Substitutions in a minibinder against a YorD domain-containing protein

The target is the bacteriophage SP-beta YorD domain-containing protein from Deinococcus soli; the sequence shown may be one domain of it.

Target sequence: MTRYPLVDLVAALAHLHPAADNYRDYRVATDHLAVDGWIDHWDLPVAPPTPGEVAAAAQAARALEPLRQDLRDTQAMLDDRYRLYNRANASGNTAAAAEIQTEITDLLDYMKELRNAPNPA

Starting binder, a minibinder of 75 residues: MEYIYISIDASQDSLEKVLKIMSKVLEKYGDVIIFASSSKDILDFIIKVPEDGKELASEIFKALIFLGNVYYETE

The two are predicted to dock like this:
């Protein structure tokens, strides 16, 4: 049974098969030490990745992490702004609501830029 | 065998930290298999333990709650 660094294996499979149902389509197992992992189950119509493919996919997933973090941070700011917008409207504060709407628009534009950004090499 | 299901809202780069905390809690249980995955900034775990699943799930929940929203269930 081929063993991988657990974090790399999880990252690689999530990157290679983002639409797969983890546990039904494939399953990654480890022991209580949680350092190394292996593929315990594979029910996809394609072969499981080779060790080289796992390493490359794990590296690709790590390279995308700064972009994913920026998207998460921006979404959190957006969620907070929606909450503030709703509160301003409920209190009849149209000036505050308009300012918050501008901030929401800017965040949505930024999220669109992040989603359209070229992947780092 | 008992199964503990844990989901936590945390990014994939938190996976190593979560596993280290879980490994520490699970240290005394010796005969444990963990199934791990990450999707859409949720870390999912299924832990197969010989017994004491409900107590162990509560211990893991308490140890992980500071990292994000944690949901757990036992069978």
């Amino acid at each position: 049974m081929t063993r991988y660094p657990l974090v790399d294996l999880v990252a690689a499979l999530a990157h290679l098969h983002p639409a797969a149902d983890n546990y039904r389509d494939y399953r990654v197992a480890t022991d209580h030490l949680a350092v190394d992992g292996w593929i315990d189950h594979w029910d996809l119509p394609v072969a499981p990745p080779t060790p080289g493919e796992v390493a490359a996919a794990a590296q690709a997933a790590r390279a995308l992490e700064p972009l994913r973090q920026d998207l998460r941070d921006t979404q959190a700011m957006l969620d907070d702004r929606y909450r503030l917008y709703n509160r301003a409207n409920a209190s009849g504060n149209t000036a505050a609501a308009a300012e918050i709407q501008t901030e929401i628009t800017d965040l949505l534009d930024y999220m669109k830029e992040l989603r359209n950004a070229p992947n780092p090499a | 065998m008992e199964y503990i299901y844990i989901s936590i809202d945390a990014s994939q780069d938190s996976l190593e930290k979560v596993l280290k905390i879980m490994s520490k809690v699970l240290e005394k249980y010796g005969d444990v298999i963990i199934f791990a995955s990450s999707s859409k900034d949720i870390l999912d775990f299924i832990i197969k333990v010989p017994e004491d699943g409900k107590e162990l799930a509560s211990e893991i929940f308490k140890a992980l709650i500071f990292l994000g929203n944690v949901y757990y269930e036992t069978e």

All structures and binding outcomes described here are computed estimates, not measurements, and would need to be confirmed by experiment.

1. In simulations of the complex with the target, the E16H/V32Y/S38E mutant bound far less favorably than the starting design, which remained the incumbent. E16, on the binder's first helix, had lain against target V7. V32, in a loop, had rested on target H32, and S38, on the second strand, had only grazed target V10 and A14. The model could not place the mutant reliably, so the new contacts are unknown. One plausible contributor is the charge of E38 beside the apolar V10 and A14, but the three substitutions were not separated.

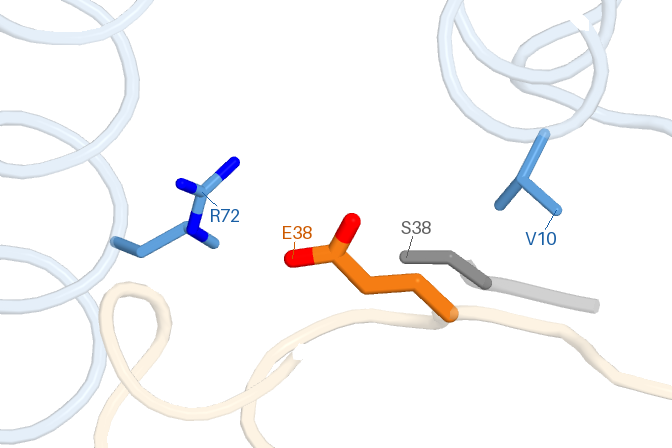
Close-up of S38E with target residues V10 and R72; the old side chain is gray, the new one orange and the target's residues blue. These views use one predicted model apiece and draw its polar contacts as dashes; only those that persist from model to model count as bonds in the text.

2. Carrying L15M/E16D/F35L, the binder was predicted to bind far worse than the incumbent, which was kept. L15 and E16, neighbors on the first helix, had both touched target V7, and L15 also reached target V10. F35, on the second strand, had packed against target Y23, R27, A29 and D40, while its backbone hydrogen-bonded to Y23. No dependable pose emerged for the mutant. Leucine is apolar but lacks the aromatic ring of phenylalanine, which may have mattered at position 35. The trial cannot divide the loss among the three sites.

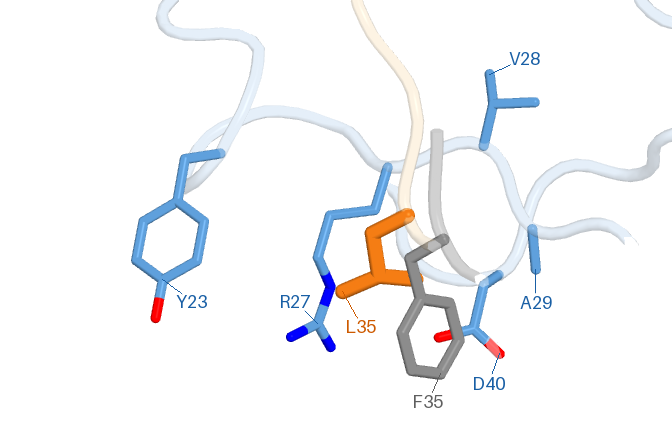
Close-up of F35L with target residues Y23, R27, V28, A29 and D40.

3. The Q12K/S37W mutant was set against the incumbent, and its modelled binding to the target was found to be inferior, so the incumbent stood. Q12, on the first helix, had packed on target A11. S37, on the second strand, had both hydrogen-bonded to target N22 and packed against it. Tryptophan is far bulkier than serine and cannot readily replace its small hydroxyl group, a possible reason for the loss. The complex was not modelled with confidence, however, and the lysine may have contributed as well.

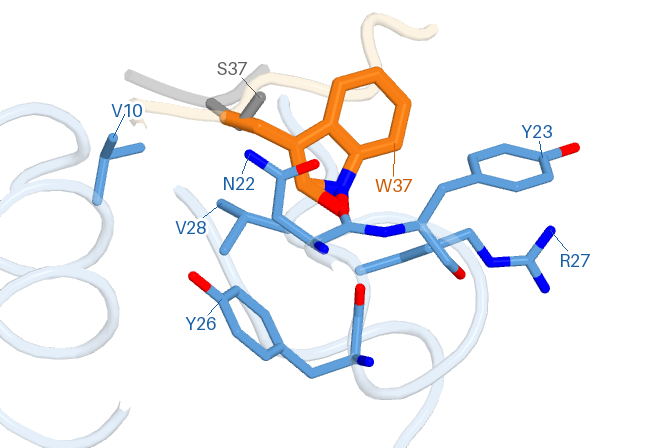
Close-up of S37W with target residues V10, N22, Y23, Y26, R27 and V28.

4. Once Q12S/D31E/A36V was in the sequence, affinity was predicted to be higher, and all three substitutions were carried forward in a new incumbent. On the second strand, V36 kept the backbone pairing of A36 with target V28 and added packing on target V10. This apolar contact is a likely contributor. In the loop before that strand, E31 packed on target H32, which D31 had not steadily touched. S12 gave up the contact with target A11 and merely brushed target E65. Elsewhere, binder L26 gained packing on H32, the backbone of S38 gained a hydrogen bond to N22, and S11 lost its packing on R72. The gain belongs to the set, not to any one member.

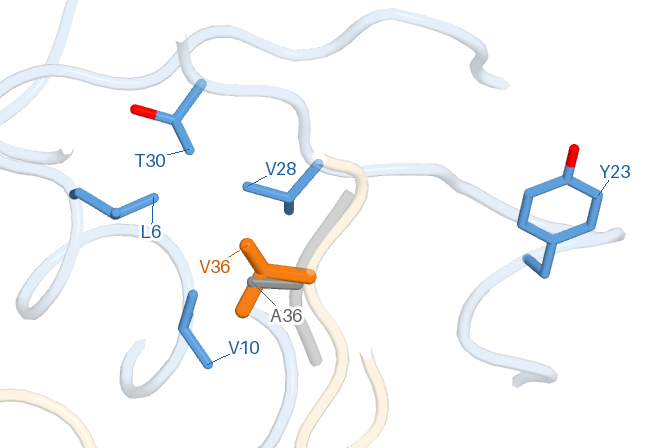
Close-up of A36V with target residues L6, V10, Y23, V28 and T30.

5. D13A/E16D, applied to this binder, was predicted to yield a looser binder of the target, and the incumbent was retained. D13, on the first helix, had sat close to target E65, a like charge, but had also formed a salt bridge with target R72. A13 had no steady contact with the target. D16, one carbon shorter than glutamate, only skimmed target V7, where E16 had packed. The backbone hydrogen bond from S38 to target N22 disappeared too. Loss of the charge pairing with R72 may explain part of the result, although E16D was present alongside it.

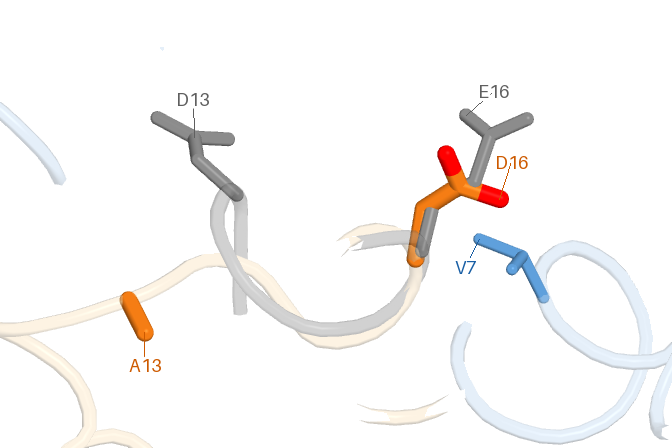
Close-up of D13A and E16D with target residue V7, the old binder laid onto the new pose.

6. What S23Q/G30N/F35M produced, where the target was concerned, was much weaker predicted binding, and the incumbent was unchanged. The side chain of S23, on the first helix, had hydrogen-bonded to the backbone of target H32 and L33. G30, in a loop, had come only lightly near H32. F35 had packed on target R27, A29 and D40. The mutant's pose was too uncertain to show what replaced these contacts. Methionine is apolar but not aromatic, so a missing ring may again have counted, though the other two substitutions cannot be excluded.

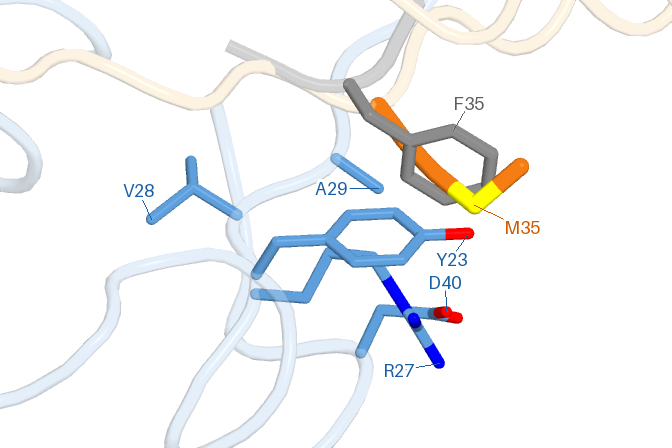
Close-up of F35M with target residues Y23, R27, V28, A29 and D40.

7. In simulations of the complex, the L19V/F35K mutant bound far less favorably than the incumbent, which was therefore kept. L19, on the first helix, had packed into contact with target L6 and A34, and valine offers a shorter side chain for that role. F35 had still been packed on target R27, A29 and D40. Lysine there replaces an aromatic ring with a flexible, positively charged chain, and its charge near R27 may have been unfavorable. No trustworthy placement was obtained, so the contributions of the two sites stay unresolved.

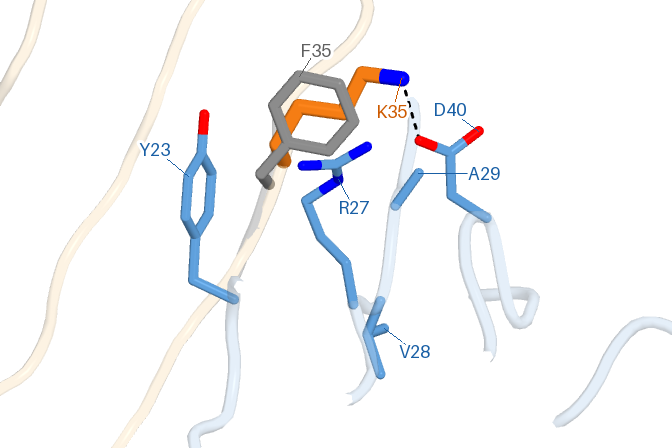
Close-up of F35K with target residues Y23, R27, V28, A29 and D40.

8. Carrying V36M/S38M, the binder was predicted to bind far worse than the incumbent, which held its place. Both residues lie on the second strand. V36 had packed on target V10 and paired through its backbone with target V28; S38 had made a backbone hydrogen bond to target N22. Methionine is apolar, so polarity is an unlikely culprit. Its longer side chain may have been difficult to accommodate at one or both positions, but the pose was not reliable enough to show where.

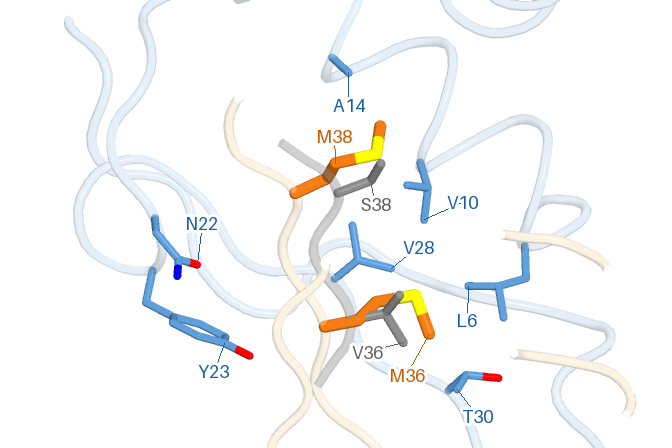
Close-up of V36M and S38M with target residues L6, V10, A14, N22, Y23, V28 and T30.

9. The S11L/L19M mutant was set against the incumbent, and its predicted binding was found to be nearly indistinguishable; the incumbent was retained. M19 preserved the packing of L19 on target L6 and A34, consistent with both residues being apolar and fairly long. L11, in a loop, grazed target R72 just as S11 had. Around them, S37 and D44 gained contacts with target Y23, while S23 lost its hydrogen bond to the backbone of L33 and S38 lost its backbone bond to N22. These gains and losses may have roughly balanced.

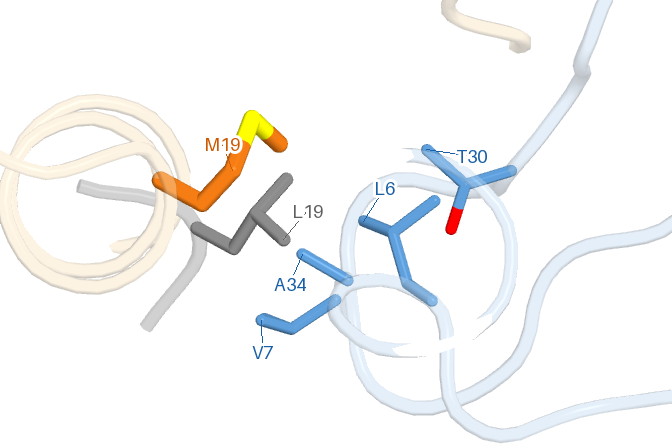
Close-up of L19M with target residues L6, V7, T30 and A34.

10. Once I34L was in the sequence, affinity was predicted to be about the same, and the incumbent was kept. Position 34 lies on the second strand, where isoleucine packed on target T30 and paired with it backbone to backbone. Leucine did both as well, which fits its equal size and similar apolar character. The backbones of F35 and S37 gained hydrogen bonds to target Y23, but I33 lost its packing on target W38 and S38 its backbone bond to N22. Tested alone, this substitution suggests that the exact shape of the side chain was not critical here.

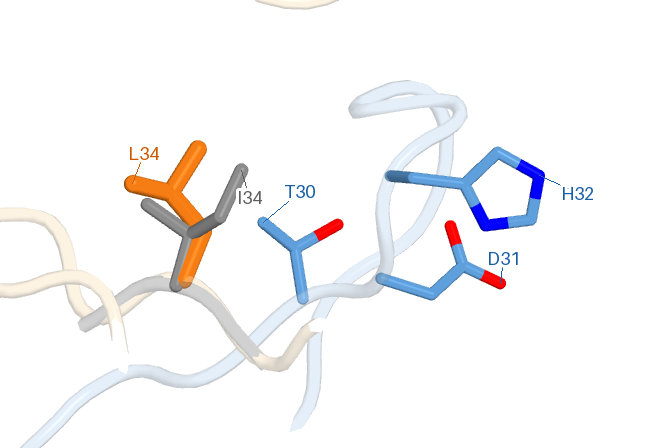
Close-up of I34L with target residues T30, D31 and H32.

11. V32A/S38A, applied to this binder, was predicted to yield a tighter binder of the target, and both substitutions entered a new incumbent. In the loop, A32 touched target T30, D31 and H32 only lightly, where V32 had packed on H32. On the second strand, A38 brushed target V10 and N22, and the backbone hydrogen bond from S38 to N22 was gone. The listed contacts thus became thinner and do not explain the improvement. Small, uncharged side chains may simply suit these places, but the pair was not tested separately.

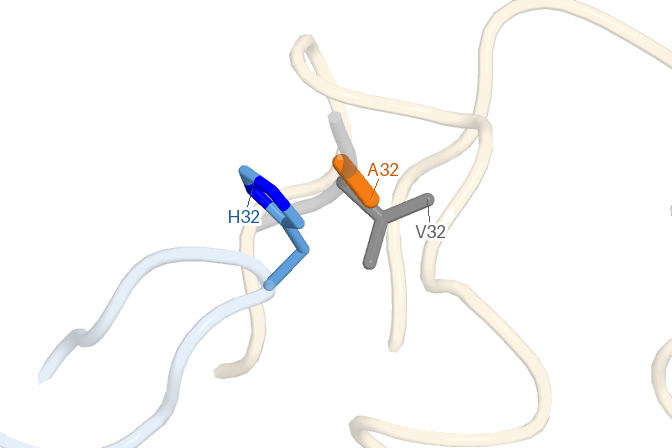
Close-up of V32A with target residue H32.

12. What I34P produced, where the target was concerned, was much weaker predicted binding, and the incumbent stood. The isoleucine had packed on target T30 while its backbone paired with that residue. Proline lacks the backbone N–H available in other residues and tends to disrupt strands, so it probably compromised this pairing. The modelled pose was too uncertain to confirm the mechanism. Because the substitution was made alone, the predicted loss can be assigned to it, in contrast to the near-neutral I34L.

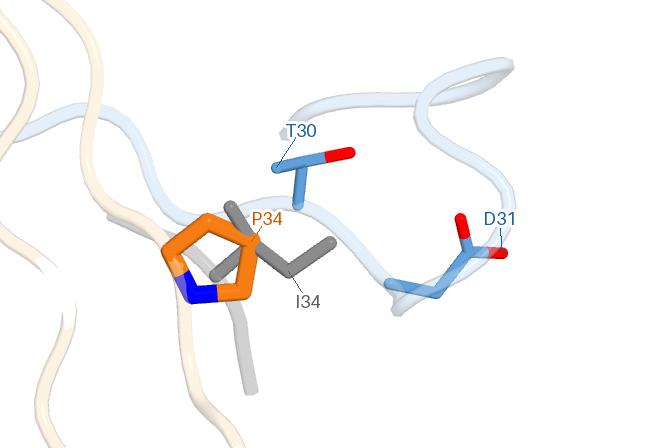
Close-up of I34P with target residues T30 and D31.

13. In simulations of the complex, the L15Y/E27M/S37D mutant bound far less favorably than the incumbent, which was retained. L15 had packed on target V10 from the first helix, and E27, farther along that helix, had scarcely met target H32. The side chain of S37 had hydrogen-bonded to the backbone of target N22 and packed on that residue. Aspartate adds a negative charge at position 37, and tyrosine adds bulk and a hydroxyl group at position 15. Either might have been harmful, but the lack of a dependable pose leaves the cause open.

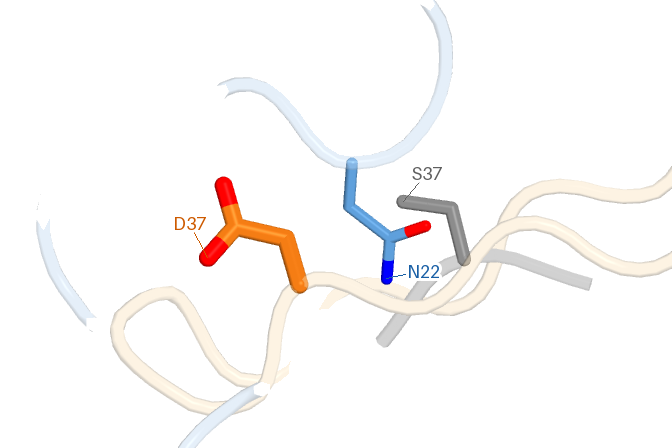
Close-up of S37D with target residue N22, the variant laid onto the earlier design's pose.

14. Carrying S7V, the binder was predicted to bind better than the incumbent, and the substitution was carried forward. Position 7 is on the first strand and had no steady contact with the target either before or after the change. The effect must therefore have been indirect. Valine is generally well suited to strands, so it may have steadied the binder's own fold. In the new model, the backbone of F35 hydrogen-bonded to target Y23, and both F35 and S37 packed on that tyrosine.

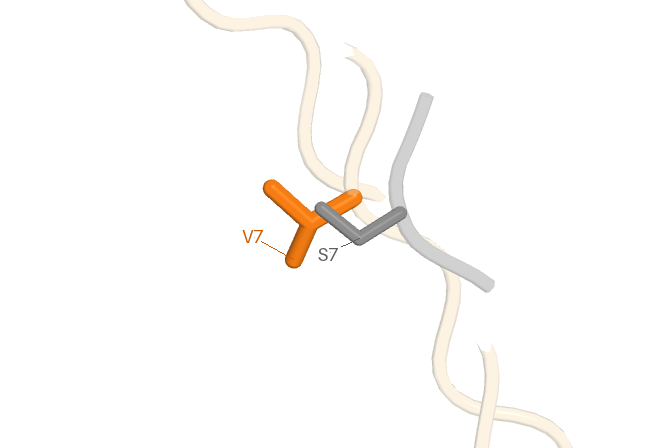
Close-up of S7V, with no target residue close enough to be drawn.

15. The D13S mutant was set against the incumbent, and its predicted binding to the target was found to be far inferior, so the incumbent remained. D13 had packed beside target E65 despite their like charges, whereas S13 made no steady contact with the target. Relief of that repulsion might have been expected to help, and the contacts do not explain why the loss was so large. As a single substitution, it does show that the model strongly favored aspartate over serine here.

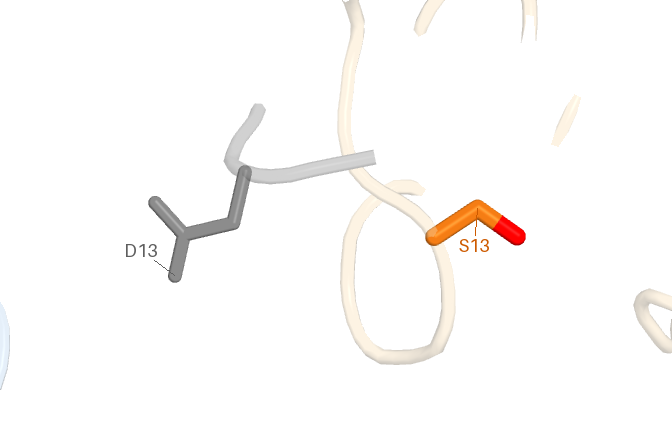
Close-up of D13S, the old binder laid onto the new pose, with no target residue close enough to be drawn.

16. Once E16D/A32V/I33P was in the sequence, affinity was predicted to be far lower, and the incumbent was kept. E16 had packed on target V7, A32 had paired backbone to backbone with target H32, and I33, at the start of the second strand, had packed on target W38. Proline's tendency to break strands, together with the loss of isoleucine's apolar side chain, may have been damaging. No reliable pose was found, and the return to valine at position 32 and the shorter acid at position 16 could also have contributed.

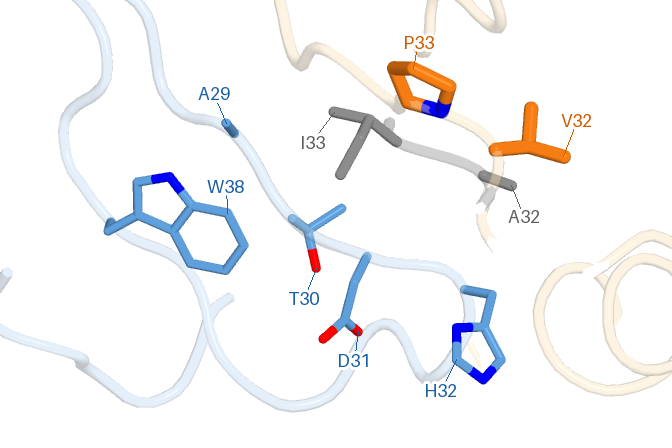
Close-up of A32V and I33P with target residues A29, T30, D31, H32 and W38.

17. D13S/K40E/D41E, applied to this binder, was predicted to yield a looser binder of the target, and the incumbent stood. S13 again lacked the contact that D13 had made with target E65. In the loop after the second strand, E40 formed salt bridges with target R68 and R72, which K40 had not touched, but it also lay near the like-charged E65. E41 lost the slight contact of D41 with R72. The new charge pairs evidently did not offset the set's other effects, although the predicted loss was smaller than with D13S alone.

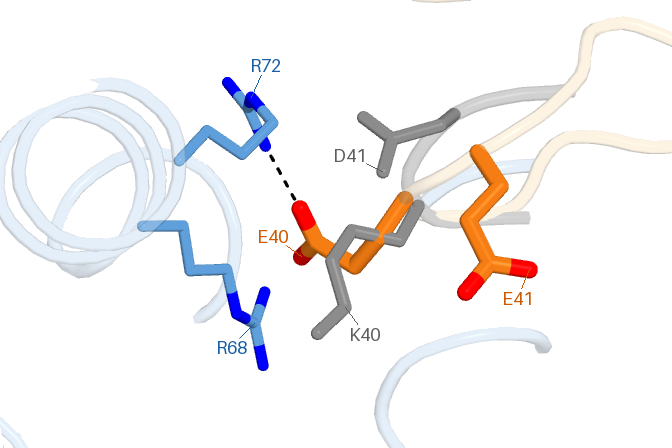
Close-up of K40E and D41E with target residues R68 and R72.

The overall best was the S7V mutant of the fourteenth trial, which also carried Q12S, D31E, V32A, A36V and S38A. It was predicted to bind far better than the starting design, in a confidently modelled complex.

Final binder: MEYIYIVIDASSDSLEKVLKIMSKVLEKYGEAIIFVSASKDILDFIIKVPEDGKELASEIFKALIFLGNVYYETE

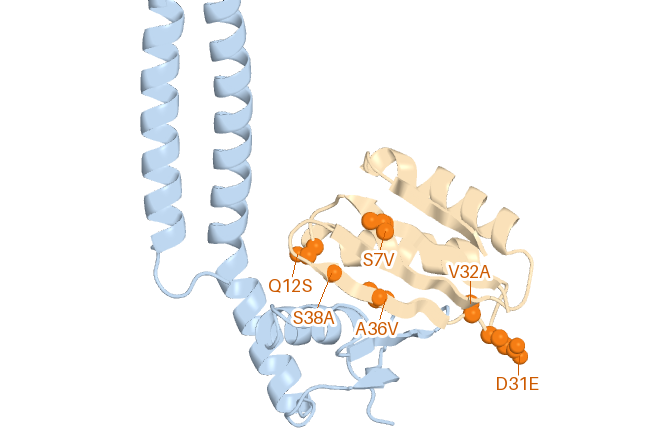
The whole final complex, with the target in pale blue, the binder in pale orange and the side chains that differ from the start as orange spheres.

What this target wants, according to the predictions, is a well-ordered second strand on the binder, supported by an apolar helix face. On that strand, position 34 favored isoleucine or leucine and clearly disfavored proline. Position 35 is best left as phenylalanine: leucine, methionine and lysine each appeared in much weaker mutants, though never alone. Valine at 36 offers apolar contact with target V10. Serine at 37 serves target N22 and Y23, while tryptophan and aspartate there accompanied losses. Small alanines at 32 and 38 belonged to an improved pair; larger residues at both sites, and a charge at 38, appeared only in weaker sets after the start.

On the first helix, leucine at 15 and leucine or methionine at 19 supply apolar contact. Glutamate at 16 is the safer choice, since aspartate and histidine there occurred only in losing combinations. Aspartate at 13 should be kept, even though its contacts do not fully account for its value. New salt bridges to target R68 and R72 should not be assumed to compensate for losses elsewhere. Finally, S7V is a reminder that a residue away from the interface can still improve predicted binding.